# An antibody Fv against an Azospirillum Ner winged helix-turn-helix protein

The starting design is an antibody Fv that sits against helices and neighbouring loops of a Ner winged helix-turn-helix DNA-binding domain-containing protein from Azospirillum. All structures and outcomes here are computed predictions, not measurements.

Target: MAKPVVPLDPADRRDWVISALRRKGSSMRQIAFQIGVCPQAVAQALHLPSARIEAALAEKLELAVQDLFPERYRADGTRLCRTRLPDRKAA

Starting design: VH: QVQLVQSGAEVKKPGASVKVSCKASGYPFTTRYIHWVRQAPGQGLEWMGEISPLSGSANYNEKFNTRVTMTRDTSTSTVYMELSSLRSEDTAVYYCVLRMVTSGGILFTYWGQGTTVTVSS VL: DIQLTQSPSFLSASVGDRVTITCSASTSVFQLEWYQQKPGKAPKLLIYTTSNLASGVPSRFSGSGSGTEFTLTISSLQPEDFATYYCHQGWSFPPTFGQGTKLEIK

Numbering is sequential along each chain, and binder residues are marked VH or VL.

VH Tyr33, Ser52 and Leu54 gather around target Glu59, while VH Glu50 and Arg99 form salt bridges with target Lys60 and Glu62, respectively. VL mainly covers target Arg23 to Gly25 and the N-terminal tail. Each candidate modifies the best design so far, called the parent sequence, and is compared with it.

## VH p.Ile106Thr and VL p.Trp91Phe

This candidate ranks far worse. In the parent sequence, VL Trp91 in CDR-L3 rests against target Pro4 and Arg23, while VH Ile106 in CDR-H3 has no steady contact. The candidate cannot be placed confidently, perhaps because the smaller ring covers less surface or threonine unsettles CDR-H3.

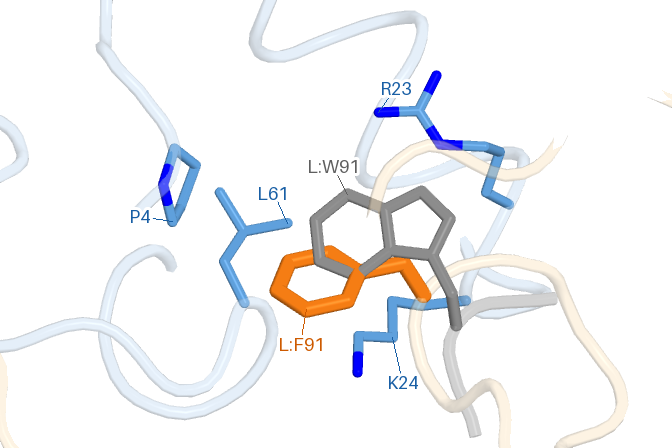
VL p.Trp91Phe, with the old side chain gray, the new one orange and target Pro4, Arg23, Lys24 and Leu61 blue. These views use one predicted model apiece and draw its polar contacts as dashes; the discussion ignores those that don't recur across predictions.

## VH p.Arg99Asp and VH p.Thr102Asn

Predicted binding is sharply reduced by these CDR-H3 changes, and no reliable pose emerges. Aspartate replaces the salt bridge partner of target Glu62 with a like charge, a plausible cause. VH Thr102 only grazes target Asp67 in the parent sequence.

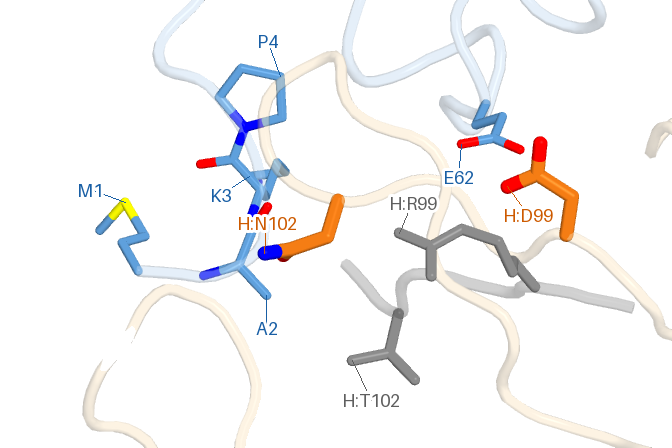
VH p.Arg99Asp and p.Thr102Asn overlaid on the parent pose, with target Met1 to Pro4 and Glu62.

## VH p.Ser55Asp and VL p.Thr49Ser

The pair is expected to hurt badly. VH Ser55 in CDR-H2 lies against target Gln34, and VL Thr49 in CDR-L2 against target Met1. Adding a charge or removing a methyl group could disturb this packing, but the new pose is too uncertain to tell.

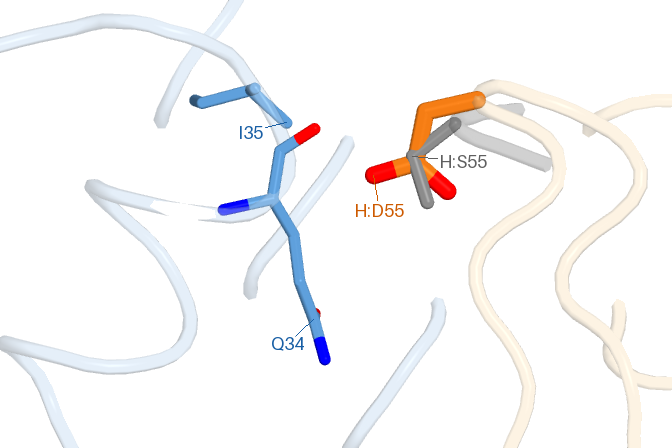
VH p.Ser55Asp overlaid on the parent pose, with target Gln34 and Ile35.

## VH p.Arg32Gly and VH p.Gly105Phe

Together these rank far worse. VH Arg32 in CDR-H1 brushes target Glu59, Leu63 and Ala64, and VH Gly105 in CDR-H3 brushes target Lys3. Such light contacts do not explain why the pose becomes uncertain, though adding or removing glycine can reshape a loop.

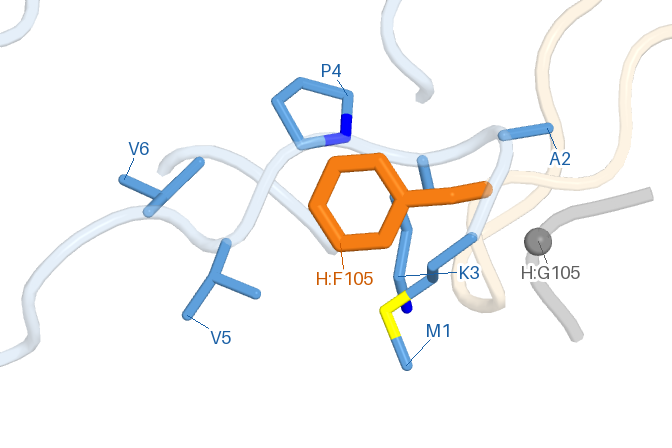
VH p.Gly105Phe overlaid on the parent pose, with target Met1 to Val6.

## VH p.Ser57Thr and VL p.Phe93Tyr

Predicted binding is improved, and both changes enter the parent sequence. VH Thr57 in CDR-H2 meets target Gln34 as serine does. VL Tyr93 in CDR-L3 keeps the backbone hydrogen bond with target Arg23 and the packing against target Lys24 and Gly25. The added methyl and hydroxyl may suit these polar surfaces, but the unchanged contacts leave the gain unexplained.

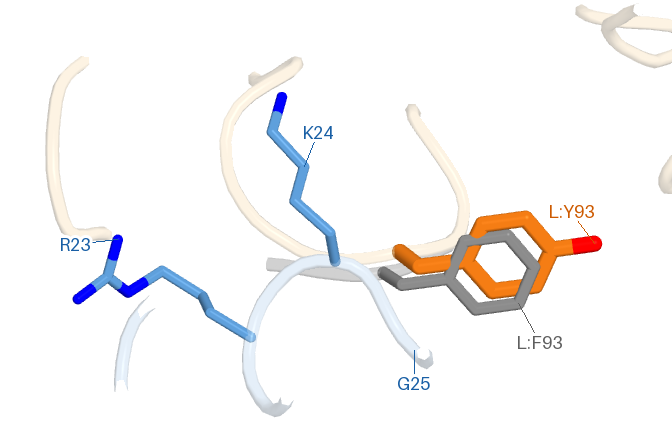
VL p.Phe93Tyr beside target Arg23, Lys24 and Gly25.

## VH p.Pro28Asn and VH p.Arg99Glu

The candidate ranks far worse and has no dependable pose. VH Glu99 would probably repel target Glu62, which arginine attracts. VH Pro28 makes no steady contact, although it may stiffen CDR-H1.

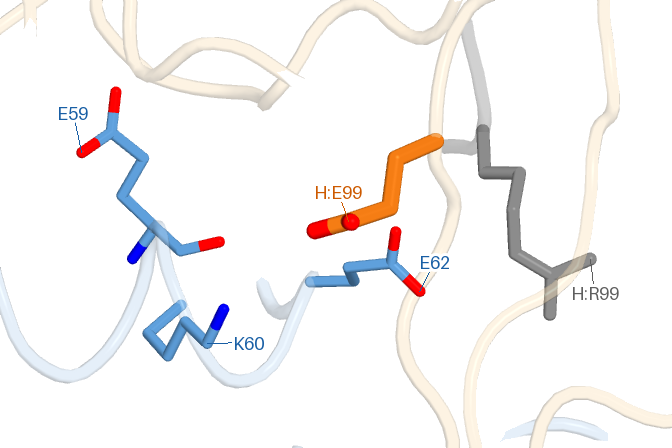
VH p.Arg99Glu overlaid on the parent pose, with target Glu59, Lys60 and Glu62.

## VH p.Thr31His and VH p.Gly105Glu

These changes greatly reduce predicted binding. VH His31 in CDR-H1 grazes target Glu59, like threonine. Where glycine skims target Ala2 and Lys3, VH Glu105 packs against target Pro4 and Val5 and hydrogen-bonds to the latter's backbone. VH Val101 also gains contacts with target Glu62 and Ala64. However, VH Leu54 loses target Ala55 and VL Phe30 loses target Arg23, which may outweigh the additions.

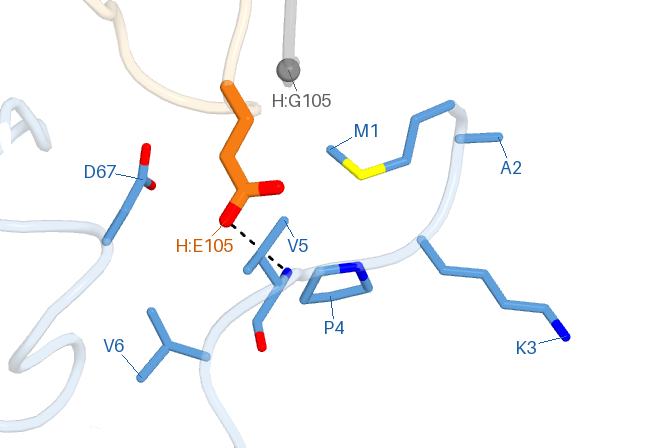
VH p.Gly105Glu beside target Met1 to Val6 and Asp67.

## VH p.Ile106Val and VL p.Tyr93Phe

This pair ranks far worse, with no trustworthy pose, and the contacts do not explain why. VL Phe93 makes the same contacts with target Arg23 to Gly25 in the starting design as tyrosine does. That hints at a structural role for VH Ile106, though its change is not isolated.

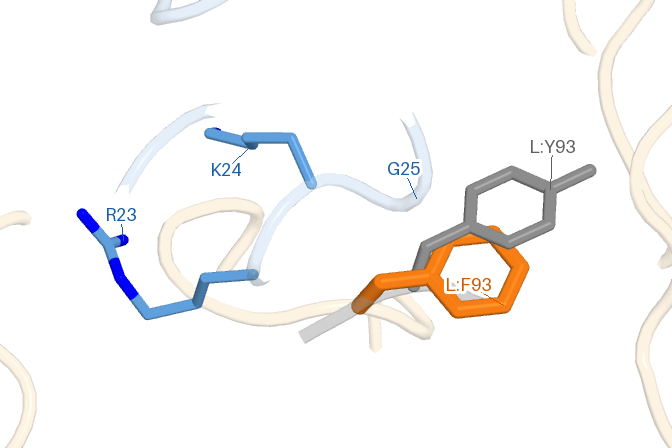
VL p.Tyr93Phe beside target Arg23, Lys24 and Gly25.

## VH p.Tyr33Arg and VL p.Tyr48Phe

A large loss of binding is predicted, and the pose is unresolved. VH Tyr33 in CDR-H1 lies against target Glu59 and Lys60; arginine removes the ring and could repel that lysine. VL Tyr48 is a framework residue without steady target contact.

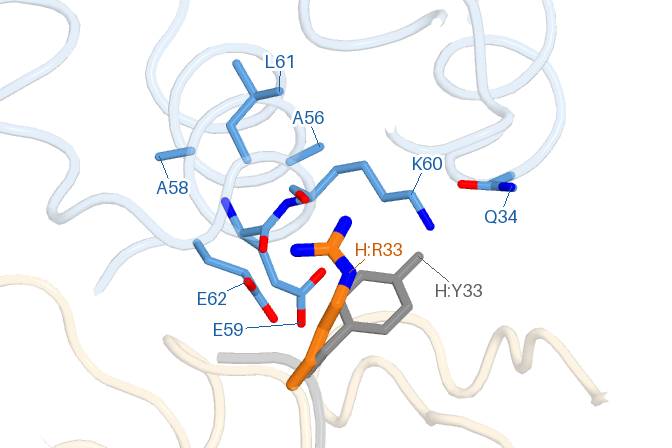
VH p.Tyr33Arg overlaid on the parent pose, with target residues including Gln34, Glu59 and Lys60.

## VH p.Thr31Met and VH p.Arg99Lys

The combination is expected to hurt considerably. VH Met31 still grazes target Glu59 and VH Lys99 keeps the salt bridge to target Glu62, but the pose shifts. VH Arg32 now pairs with target Glu59, and VH Tyr33 reaches target Gln34. Hydrogen bonds from VH His35 to target Glu62 and VH Ser52 to target Glu59 disappear, as does VH Leu54's contact with target Ala55. Keeping the positive charge appears insufficient here.

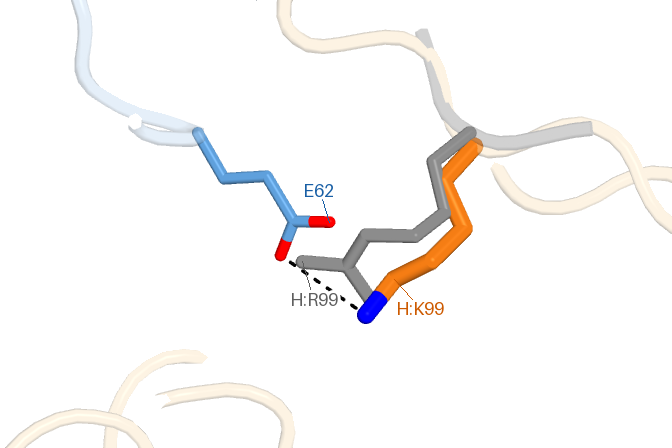
VH p.Arg99Lys beside target Glu62, with the parent binder overlaid on the new pose.

## VL p.Phe30Leu and VL p.Tyr93Arg

Predicted binding is much reduced, and placement is uncertain. Two rings go: VL Phe30 in CDR-L1, against target Arg23, and VL Tyr93, against target Lys24 and Gly25. Arginine may also be repelled by this basic patch.

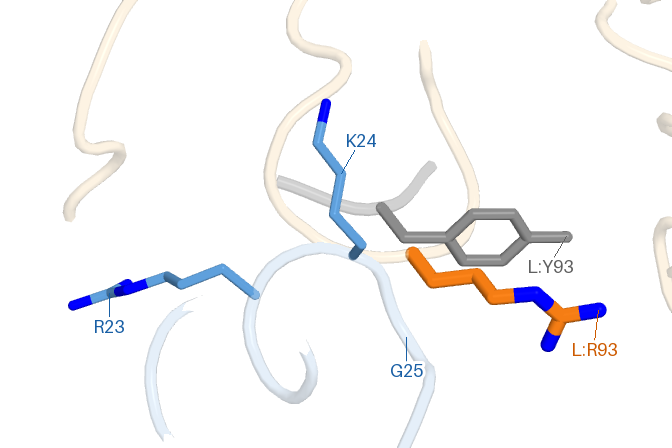
VL p.Tyr93Arg beside target Arg23, Lys24 and Gly25.

## VH p.Arg99His and VL p.Tyr48Phe

This candidate ranks far worse and lacks a reliable pose. Histidine, shorter and mostly neutral, is unlikely to preserve the salt bridge to target Glu62. The effect of losing the VL framework hydroxyl cannot be separated out.

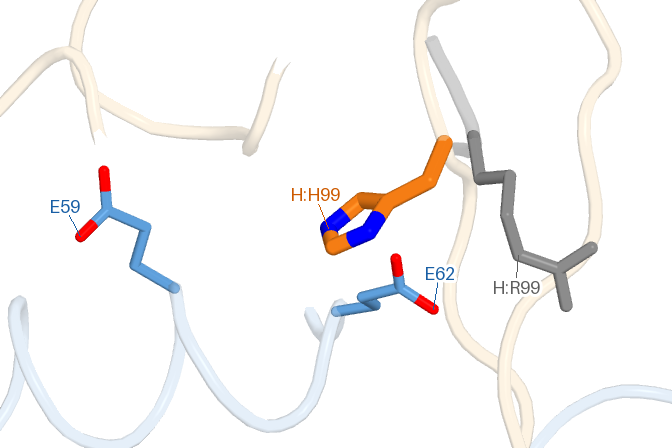
VH p.Arg99His overlaid on the parent pose, with target Glu59 and Glu62.

## VH p.Pro53Lys and VH p.Arg99His

Predicted binding falls steeply, with no clear pose. The salt bridge to target Glu62 is again probably lost. VH Pro53 only skims target Glu59, but it may shape CDR-H2 for its contacting neighbours.

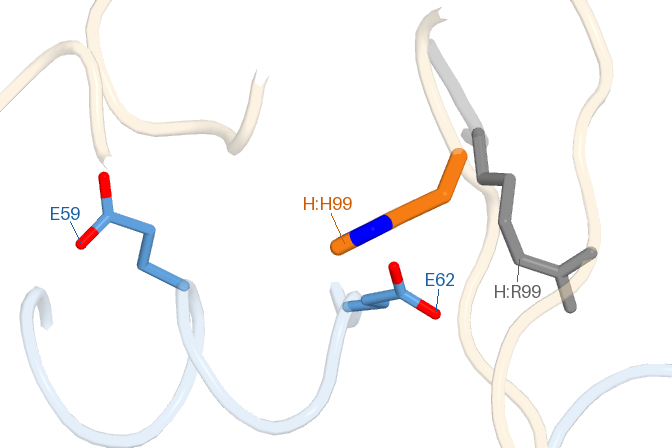
VH p.Arg99His near target Glu59 and Glu62, overlaid on the parent pose.

## VH p.Arg32Ile and VH p.Ser52Asp

These changes are expected to hurt severely, and the complex is not modelled confidently. VH Ser52 hydrogen-bonds to target Glu59, so aspartate would likely set acid against acid. Replacing the lightly touching VH Arg32 also removes a nearby positive charge.

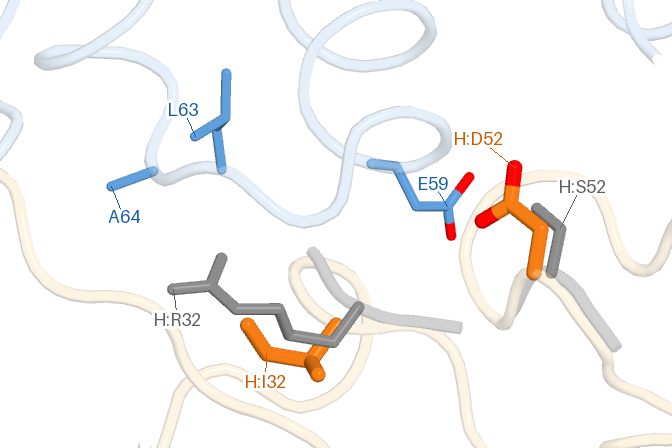
VH p.Arg32Ile and p.Ser52Asp overlaid on the parent pose, with target Glu59, Leu63 and Ala64.

## VH p.Val101Ile and VH p.Gly104Lys

This CDR-H3 pair ranks far better and joins the parent sequence. Where valine only brushes the target, VH Ile101 packs against target Glu62 and Leu63 and forms a backbone hydrogen bond with that glutamate. VH Lys104 grazes target Pro4 and Val5, where glycine has no steady contact.

VH Arg32 also gains a hydrogen bond to the target Glu62 backbone and packs against target Ala64. The loop plausibly seats more snugly, despite VH Arg99 now lying near the like charge of target Lys24. Neither change can be credited alone.

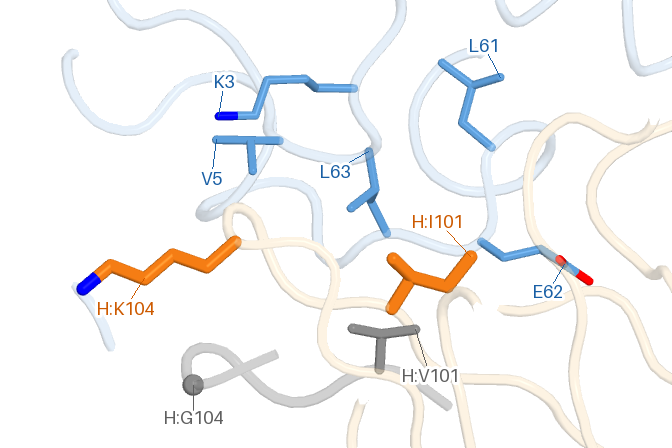
VH p.Val101Ile and p.Gly104Lys beside target Lys3, Val5 and Leu61 to Leu63.

## VH p.Arg99Asp and VL p.Tyr93Lys

Predicted binding is strongly reduced, leaving no credible pose. Both sites risk repulsion: VH Asp99 replaces the partner of target Glu62, and VL Lys93 replaces the ring against target Lys24.

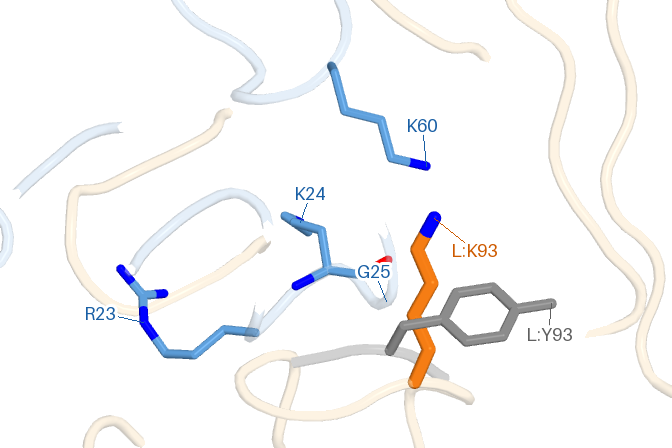
VL p.Tyr93Lys overlaid on the parent pose, with target Arg23 to Gly25 and Lys60.

## The resulting design

The best design carries VH p.Ser57Thr, p.Val101Ile and p.Gly104Lys with VL p.Phe93Tyr. It ranks far better than the start, and its interface is predicted with confidence.

Final sequence: VH: QVQLVQSGAEVKKPGASVKVSCKASGYPFTTRYIHWVRQAPGQGLEWMGEISPLSGTANYNEKFNTRVTMTRDTSTSTVYMELSSLRSEDTAVYYCVLRMITSKGILFTYWGQGTTVTVSS VL: DIQLTQSPSFLSASVGDRVTITCSASTSVFQLEWYQQKPGKAPKLLIYTTSNLASGVPSRFSGSGSGTEFTLTISSLQPEDFATYYCHQGWSYPPTFGQGTKLEIK

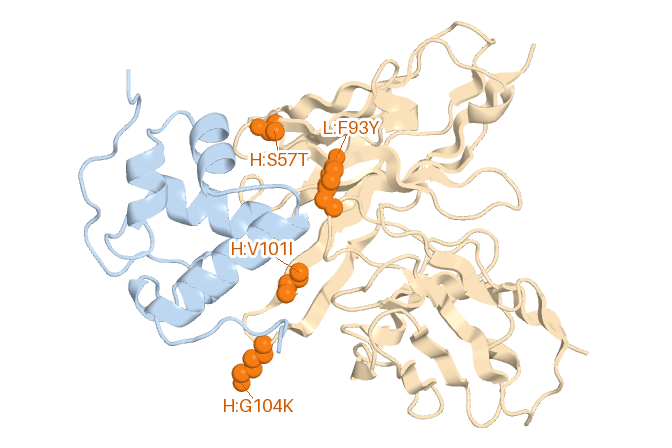
The whole final complex, with the target pale blue, the binder pale orange and side chains that differ from the start as orange spheres.

## What the predictions favor

The interface centres on target Glu59 to Ala64. The predictions favor complementary charges there, with VH Glu50 facing target Lys60 and VH Arg99 facing target Glu62, supported by a hydrogen bond from VH His35. Around target Glu59 they favor aromatic VH Tyr33, the small hydroxyl of VH Ser52 and hydrophobic VH Leu54. Nearby, VH Thr57 meets target Gln34.

In CDR-H3, branched VH Ile101 is favored together with VH Lys104, while the backbones of VH Ser103 and Gly105 bond to target Val6 and Pro4. Aromatic VL Phe30, Trp91 and Tyr93 cover target Pro4, Arg23 and Lys24.

Because changes come in pairs, individual warnings are inferences. The predictions argue against replacing VH Arg99, even with lysine, placing acids beside target Glu59 or Glu62, and putting a positive charge at VL position 93. They also suggest leaving VH Arg32, Gly105 and Ile106 alone, although these have little target contact at the start.